# Side-chain swaps in a minibinder against an insect KH domain protein

The target is a K Homology (KH) domain-containing protein from Endopterygota. Its site combines a helical face with neighboring β-strands. A 63-residue minibinder lays its third helix against that face and pairs its own strand with a target strand.

Target sequence: MTDKFDLNGEEYYGIYDDKSKRKGGEDSSKRESETAGDTEENITSQRASEYVKELLAEKLSIDQHKLPNATRLIEQEVIKTQSIGRAPVRDFKYVDIYREKPIKVTVKVLVPVREYPKFNFVGKLLGPKGNSMKRLQEETMCKMAVLGRGSMKDRAREDELRNSLDPKYSHLMDDLHVEISALGPPAEAHARLAFALAEVRKYLIPDSNDIIRQEQIARVGIIF

Starting binder: GMIEELKRRLKEYPDLKELYEALEKAEKNPDSPKFRAVVAFALQLLDFREEAGIRFEVTIEEQ

The predicted pose of the binder on its target:
């Protein structure tokens, strides 16, 4: 998986055919020759199928008799996934007729700094040497950036850049947020963003282990 | 049902206006992968906002 999802790169790879799936330039014959490793339709279907598998495994792991509401909710989510993102592999022709020009969909996700004022969201999102953010971008095939007030380590430098009115730093006028964008055919762009939101959500709601870990790091004075 | 409820939820948030408009446009072809993907995106975003209180802005640009 490529680690670089800048808007230009995503624009060229996010289209229909991922290797054996679809892209090979509009030529679906590559997909036809191997029924399994097909184009973007298979990628979308594969992602939806994996989610459905996870939901069904979770359903089997609970006591469905004792937890009828949880069971029902899992079943509803399976149905939603099957109707929304379970791109029917059997709709090869249908996917082809809805292949549209690329779009760029951008979402700005506000970080809940007011709810967790002592939590280091930027540190958690980026991870050591930025590796968590890099992995998120690779897994979701979306470009991501932590921007806005509080996104820079040096607060004085941040204030200086914000006051410079340089357009490159105009985002510093906004509250801290994660900017997520996907460039590609409309169905793919929206689906990638849906997945990216689900993954990013895990980083924006601190759990008790996250808080304990950050306290331990602060206590030992981690240098790097 | 679900689509009408989704539209109602989206209208409660002015910062999601572009997504609401994209949903209405995609609904013209309800069997399309585009419509399914827009619905999935909207549901994920609304669940995230309503359960976690996190705010969003959505922008869609044609290439």
């Amino acid at each position: 998986m490529t680690d670089k999802f800048d808007l230009n790169g995503e624009e060229y790879y996010g289209i229909y055919d991922d290797k054996s799936k679809r892209k090979g330039g509009e030529d679906s014959s590559k997909r036809e020759s191997e029924t399994a490793g097909d184009t973007e339709e298979n990628i979308t279907s594969q992602r939806a199928s994996e989610y459905v598998k996870e939901l069904l495994a979770e359903k089997l792991s609970i006591d469905q008799h004792k937890l009828p509401n949880a069971t029902r909710l899992i079943e509803q989510e399976v149905i939603k996934t099957q109707s929304i993102g379970r791109a029917p592999v059997r709709d090869f022709k249908y996917v082809d007729i809805y292949r549209e020009k690329p779009i760029k969909v951008t979402v700005k996700v506000l970080v809940p700094v007011r709810e967790y004022p002592k939590f280091n969201f930027v540190g958690k999102l980026l991870g050591p040497k930025g590796n968590s953010m890099k992995r998120l971008q690779e897994e979701t095939m979306c470009k991501m950036a932590v921007l806005g007030r509080g996104s820079m380590k040096d607060r004085a430098r941040e204030d200086e850049l914000r006051n410079s009115l340089d357009p490159k730093y105009s985002h510093l006028m906004d509250d801290l947020h994660v900017e997520i964008s996907a460039l590609g055919p409309p169905a793919e762009a929206h689906a990638r963003l849906a997945f990216a939101l689900a993954e990013v959500r895990k980083y924006l709601i601190p759990d008790s282990n996250d808080i304990i870990r950050q306290e331990q790091i602060a206590r030992v004075g981690i240098i790097f | 049902g679900m689509i009408e409820e989704l539209k109602r939820r989206l209208k409660e948030y002015p910062d999601l206006k572009e997504l609401y408009e994209a949903l209405e446009k995609a609904e013209k072809n309800p069997d399309s992968p585009k419509f399914r993907a827009v619905v999935a995106f909207a549901l994920q975003l609304l669940d995230f906002r309503e359960e976690a209180g996190i705010r969003f802005e959505v922008t869609i640009e044609e290439q």

All structures and binding outcomes here come from computation, not measurement. Each candidate makes one or more swaps in the current lead, the best binder so far, which is replaced only when a candidate ranks higher.

## 1. Gln63Asp

The binder's last residue, Gln63, forms a backbone hydrogen bond with target Pro102 and rests against Pro102, Ile103 and Leu183. Imagine a binder differing only by Gln63Asp: how would its affinity compare?

Result: Predicted affinity is lower. Asp63 trades those contacts for a salt bridge with target Lys101, which apparently does not repay the loss.

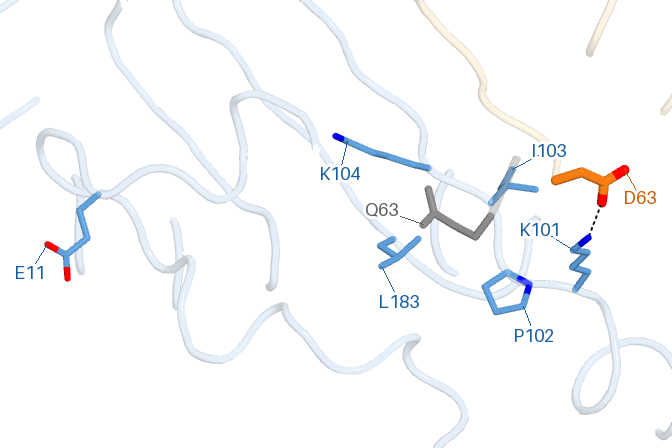
Gln63Asp, with the old side chain gray, the new one orange and target residues, including Lys101, Pro102, Ile103 and Leu183, blue. Dashes in these pictures mark polar contacts in a single prediction; the description keeps to bonds found in a majority of the models.

## 2. Gln44Met

Gln44, in the binder's third helix, touches target Ala198. What is Gln44Met likely to do to binding?

Result: Likely nothing, by prediction. Met44 reaches target Leu197 as well as Ala198, but the added nonpolar contact brings no evident benefit.

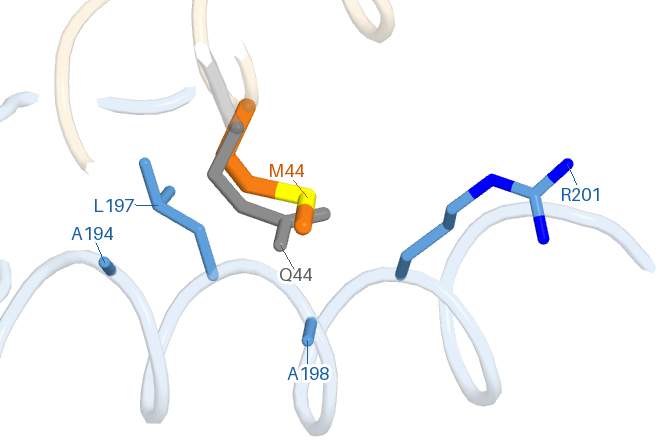
Gln44Met beside target Ala194, Leu197, Ala198 and Arg201.

## 3. Phe48Tyr

One turn along, binder Phe48 lies against target Arg201, Leu204 and Ile205. Does Phe48Tyr compromise binding relative to the current lead?

Result: Yes, predicted binding suffers, and the binder cannot be placed reliably. The added hydroxyl may be too bulky or too polar for this largely hydrophobic patch.

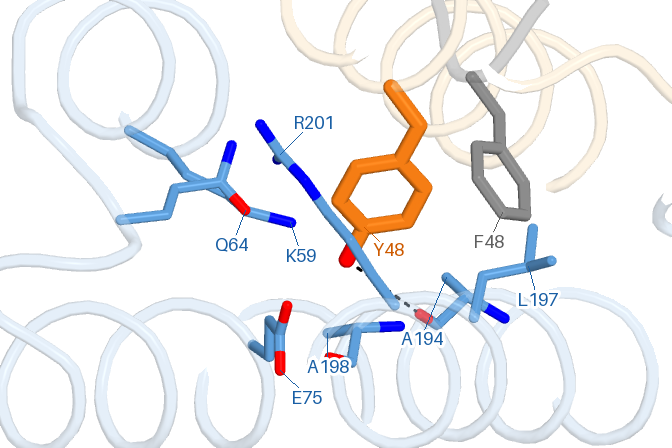
Phe48Tyr with target residues including Leu197, Ala198 and Arg201.

## 4. Asp31Tyr

Asp31 sits in a binder loop and makes no consistent contact with the target. Is Asp31Tyr a swap you would regret ordering?

Result: Not really; computed binding is about the same. Tyr31 also finds no steady partner, which probably explains why so different a side chain matters so little.

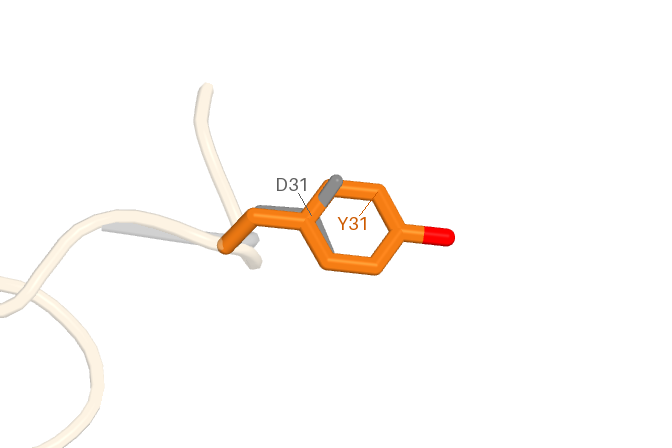
Asp31Tyr, with the old binder overlaid on the new pose and no target residue near enough to draw.

## 5. Ile54Glu

Ile54, in the loop leading to the binder's strand, touches target Pro112 and Leu204. Does Ile54Glu make the binder less effective?

Result: Yes, it is predicted to bind less effectively, and its pose is uncertain. A carboxylate between these nonpolar residues would probably shed water without gaining a compensating partner.

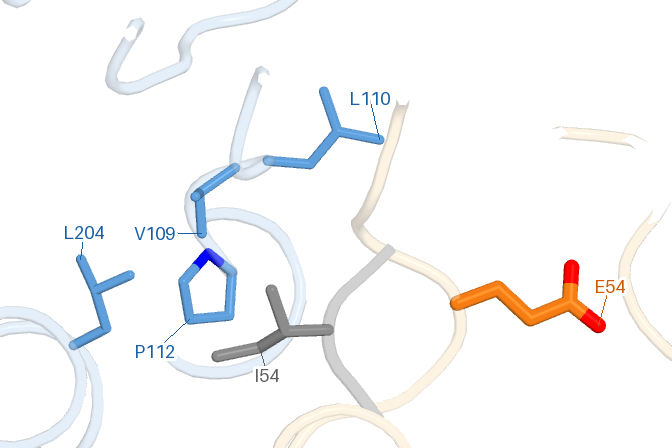
Ile54Glu overlaid on the earlier pose, near target Val109, Leu110, Pro112 and Leu204.

## 6. Pro33Met

Pro33, early in the binder's third helix, contacts target Tyr94. If Pro33Met were the only difference from the current lead, how would affinity compare?

Result: Modelled affinity is comparable. Met33 meets target Lys93 and Ile97 instead, seemingly an even exchange of peripheral contacts.

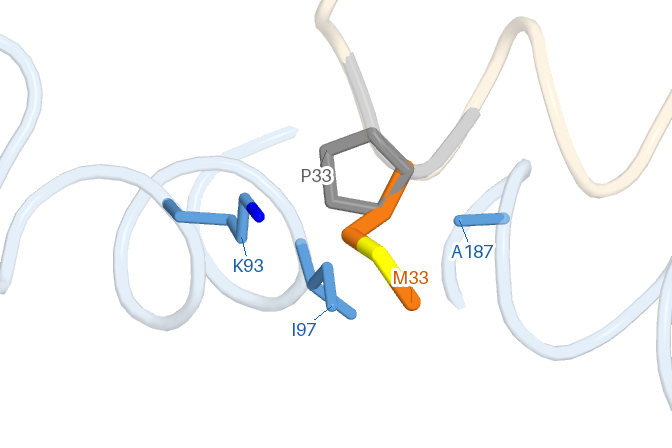
Pro33Met near target Lys93, Ile97 and Ala187, with the old binder overlaid on the new pose.

## 7. Ala37Ile

Ala37, in the same binder helix, nestles against target Ala187, His190 and Ala191. What is the likely effect of Ala37Ile?

Result: It is expected to diminish binding. Ile37 keeps only His190, and the pose shifts. Binder Phe48 moves from target Leu204 to Leu197, while binder Gln44 and Ile54 lose target Ala198 and Pro112, respectively. The helices probably sit too close here for a larger side chain.

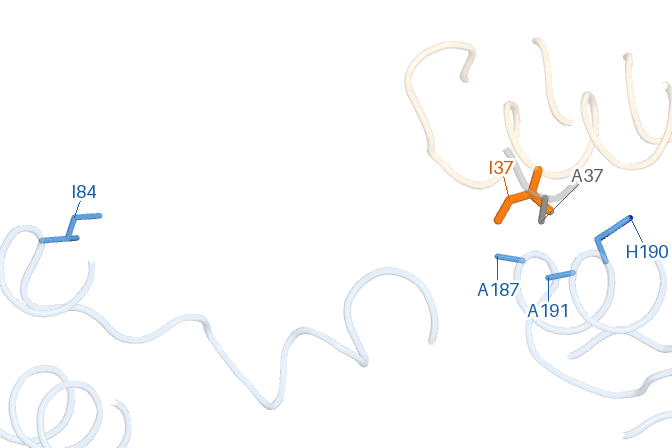
Ala37Ile with target Ile84, Ala187, His190 and Ala191.

## 8. Glu61Leu

Glu61, on the binder's strand, shares a backbone hydrogen bond with target Lys104. Does Glu61Leu compromise binding?

Result: Yes, according to the prediction. The hydrogen bond survives, but binder Ile54 loses target Pro112 and binder Gln63 loses target Ile103. A polar side chain may suit this position beside a lysine better than a greasy one.

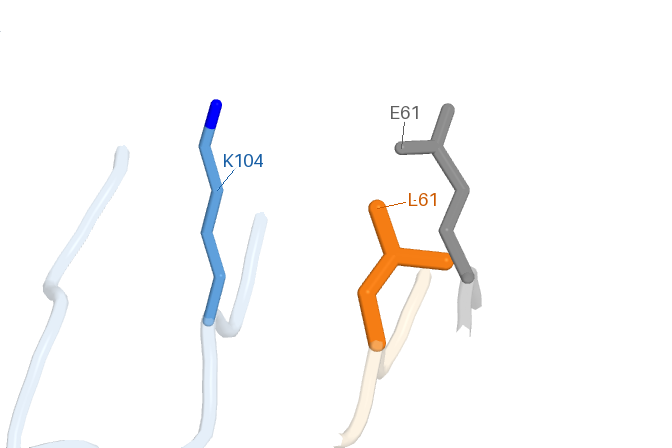
Glu61Leu beside target Lys104.

## 9. Leu45Phe

Leu45, in the binder's third helix, presses against target Leu197. Would you regret ordering Leu45Phe?

Result: Probably; predicted binding gets worse. Despite its size, Phe45 holds no stable target contact, suggesting that a rigid ring cannot settle where leucine fits.

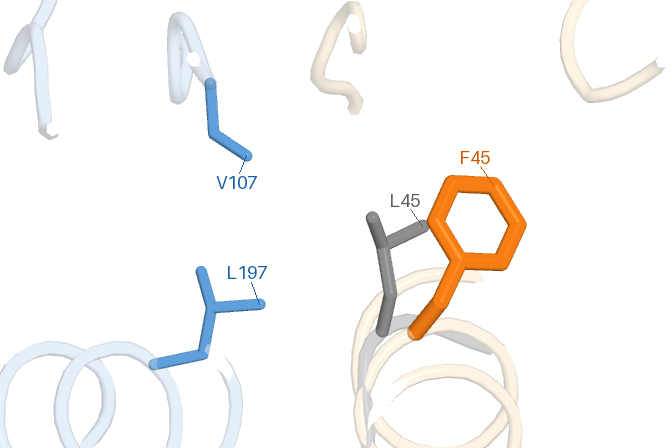
Leu45Phe with target Val107 and Leu197.

## 10. Phe41Val and Gln63Ser

From the binder's third helix, Phe41 reaches target Val105, His190, Leu193, Ala194 and Leu197. Binder Gln63 holds target Pro102, Ile103 and Leu183. Do Phe41Val and Gln63Ser together render the binder less effective?

Result: Yes, computed binding is weaker, and no dependable pose emerges. Valine probably leaves much of the ring's pocket empty, and serine may be too short for the terminal contacts, but the effects cannot be separated.

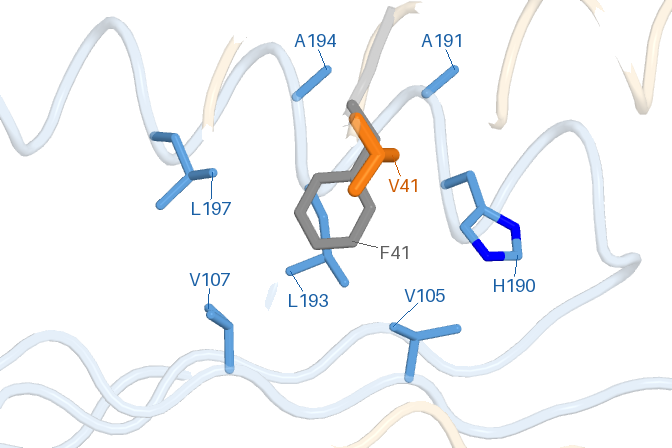
Phe41Val overlaid on the earlier pose, among target residues including Val105, His190, Leu193, Ala194 and Leu197.

## 11. Leu45Trp and Thr59Ser

Binder Leu45 touches target Leu197, while Thr59 on the binder's strand pairs its backbone with target Thr106. Imagine making both Leu45Trp and Thr59Ser: how would affinity compare?

Result: Predicted affinity is lower, and the binder's placement is unclear. Crowding by tryptophan would agree with the Leu45Phe outcome, though serine also favors strands less than threonine does. Either swap could contribute.

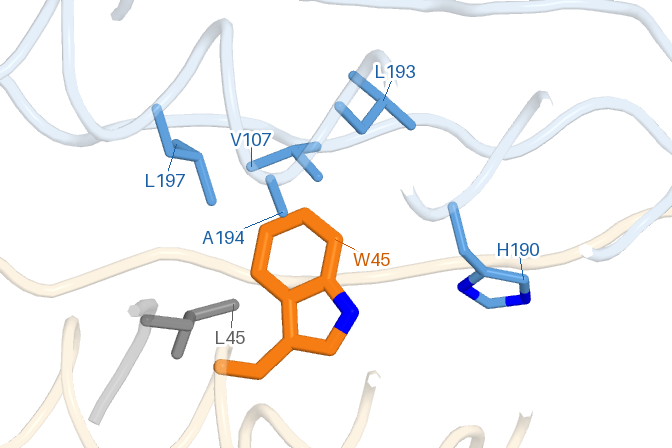
Leu45Trp with target Val107, His190, Leu193, Ala194 and Leu197.

## 12. Ala40Gly and Phe48Met

In the binder's third helix, Ala40 grazes target Ala194, and Phe48 contacts target Arg201, Leu204 and Ile205. What are Ala40Gly and Phe48Met likely to do to binding?

Result: They are predicted to enhance it greatly, and this candidate becomes the current lead. Met48 lies against target Leu197 and Arg201, while Gly40 still only brushes Ala194. Binder Ala37 loses target His190, and binder Ile54 loses target Pro112. Flexible methionine may follow the surface better than a ring, and glycine may ease the approach of the helices, but neither swap can be credited alone.

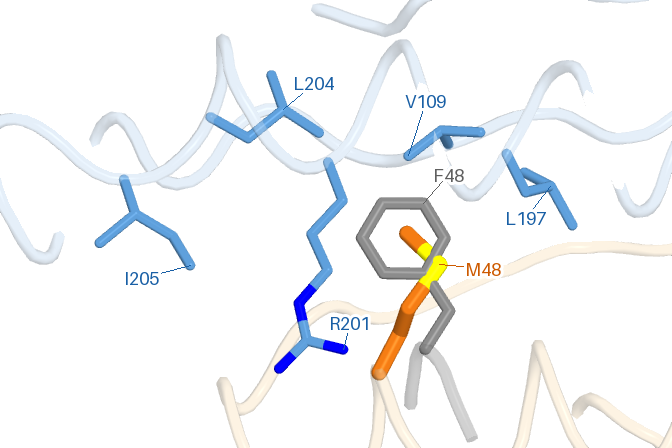
Phe48Met with target Val109, Leu197, Arg201, Leu204 and Ile205.

## 13. Val38Thr

Val38, also in the binder's third helix, leans on target His190. Does Val38Thr compromise binding relative to the current lead?

Result: Yes, modelled binding weakens. Thr38 hardly reaches His190, although binder Ala37 regains it. Threonine resembles valine in shape, so the likely cost lies in replacing a methyl with a polar hydroxyl.

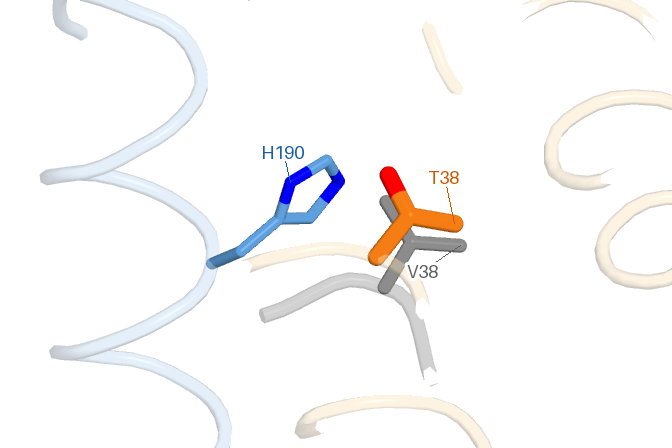
Val38Thr beside target His190.

## 14. Lys34Thr

Lys34, near the start of that binder helix, rests on target Pro186. Is Lys34Thr an order you would regret?

Result: No, it improves predicted binding and joins Gly40 and Met48 in the current lead. Thr34 only skims target Glu100, Pro186 and Ala187, so contacts do not explain the gain. A shorter side chain may simply be easier to accommodate.

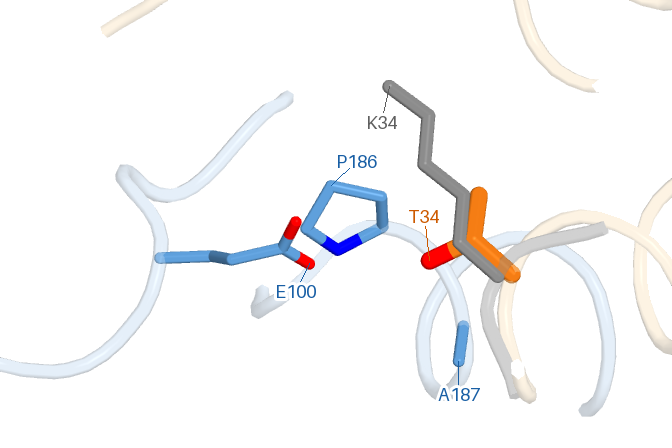
Lys34Thr with target Glu100, Pro186 and Ala187.

## 15. Glu61Phe

Binder Glu61 still pairs with target Lys104 through the strand backbone. Does Glu61Phe leave the binder less effective?

Result: Yes, it is expected to bind less well. Phe61 keeps the hydrogen bond and even adds packing against Lys104. As with leucine, losing a polar side chain here appears costly.

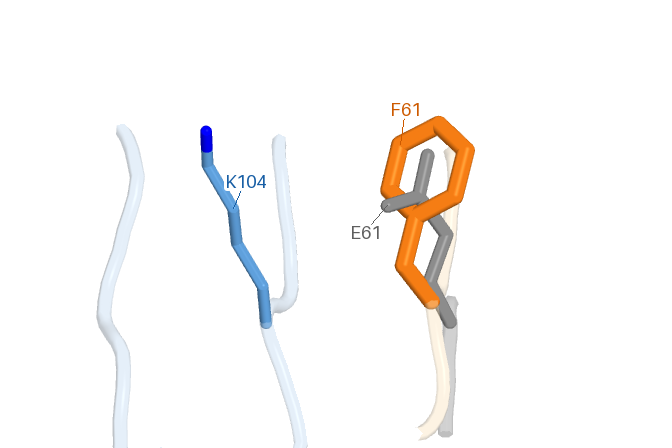
Glu61Phe beside target Lys104.

## 16. Ala37Leu

In the current lead, helical Ala37 contacts target Ala187. How would the affinity of a version carrying Ala37Leu compare?

Result: Computed affinity is lower. Leu37 touches target Ala187 and Ala191, and binder Ile60 gains target Ile103, but binder Gln44 loses target Leu197. Together with Ala37Ile, this suggests that bulk here disturbs the seating of the helix.

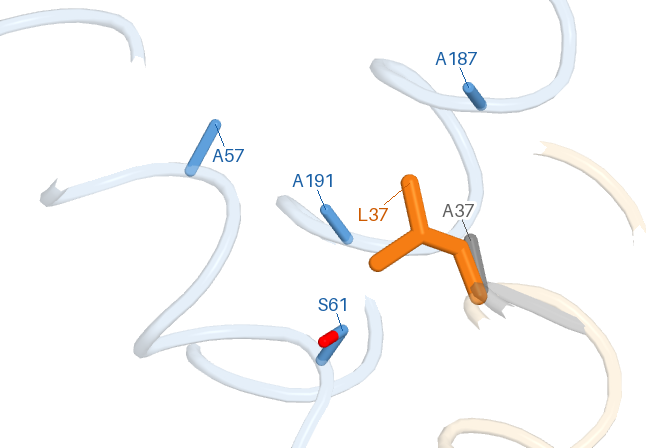
Ala37Leu near target Ala57, Ser61, Ala187 and Ala191, with the old binder overlaid on the new pose.

## 17. Glu61Gln

Binder Glu61 carries a negative charge beside its backbone partner, target Lys104. What is Glu61Gln likely to do to binding?

Result: Little or no change is predicted, so Glu61 stays. Gln61 preserves the backbone hydrogen bond. Set against leucine and phenylalanine, this implies that polarity matters more than charge here.

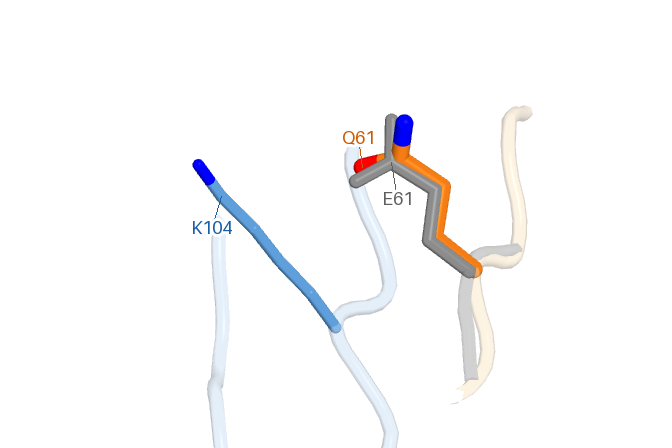
Glu61Gln beside target Lys104, with the old binder overlaid on the new pose.

## 18. Leu19Ile

Leu19, in the binder's second helix, has no persistent target contact. Does Leu19Ile compromise binding?

Result: No, it is a predicted improvement and enters the current lead. Ile19 makes no lasting target contact either, so the interface offers no explanation. An effect on the binder's internal packing is possible.

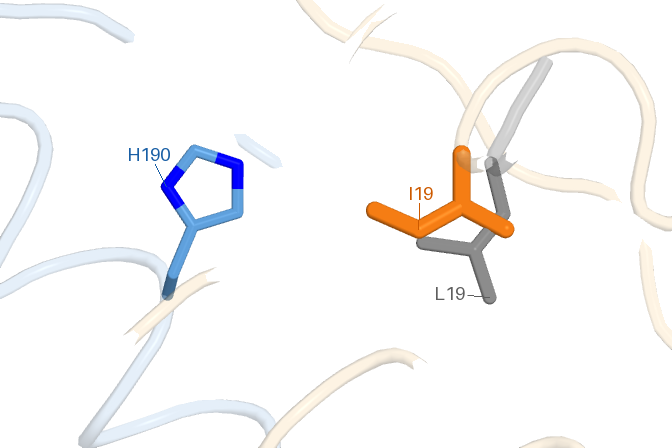
Leu19Ile with target His190.

## The best design and what the target favors

The best design carries Leu19Ile, Lys34Thr, Ala40Gly and Phe48Met. Its interface is modelled with confidence, and its predicted binding is far better than the starting binder's.

Final binder: GMIEELKRRLKEYPDLKEIYEALEKAEKNPDSPTFRAVVGFALQLLDMREEAGIRFEVTIEEQ

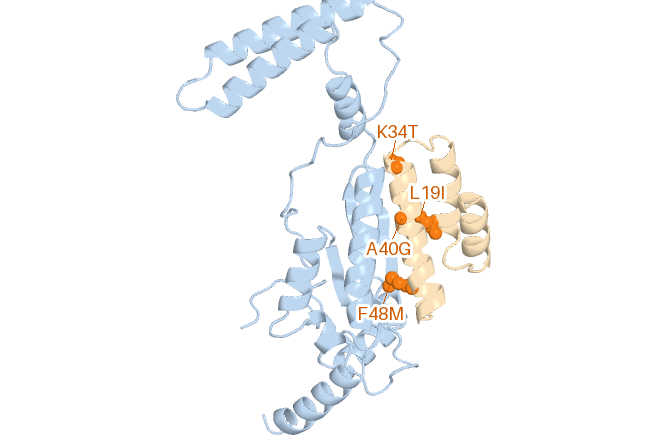
The final complex, with the target pale blue, the binder pale orange and side chains that differ from the start as orange spheres.

The predictions favor a closely fitted, mostly nonpolar binder helix. Aromatic Phe41 fills the space between the target's helix and strand, Val38 meets target His190, and Leu45 meets target Leu197. Position 37 does best small, and Met48 against target Leu197 and Arg201 is favored in combination with Gly40. Thr34 and Ile19 help for less clear reasons.

Beyond the helix, the predictions favor hydrophobic Ile54 against target Leu204, followed by backbone pairing of binder residues 55, 57, 59, 61 and 63 with target Leu110, Lys108, Thr106, Lys104 and Pro102. Glutamate or glutamine suits position 61, and glutamine suits 63.

They disfavor bulk at binder position 37, aromatic rings at 45, tyrosine at 48, threonine at 38, acidic residues at 54 or 63 and hydrophobic residues at 61. Shrinking Phe41 also looks risky, though that evidence comes from a paired swap.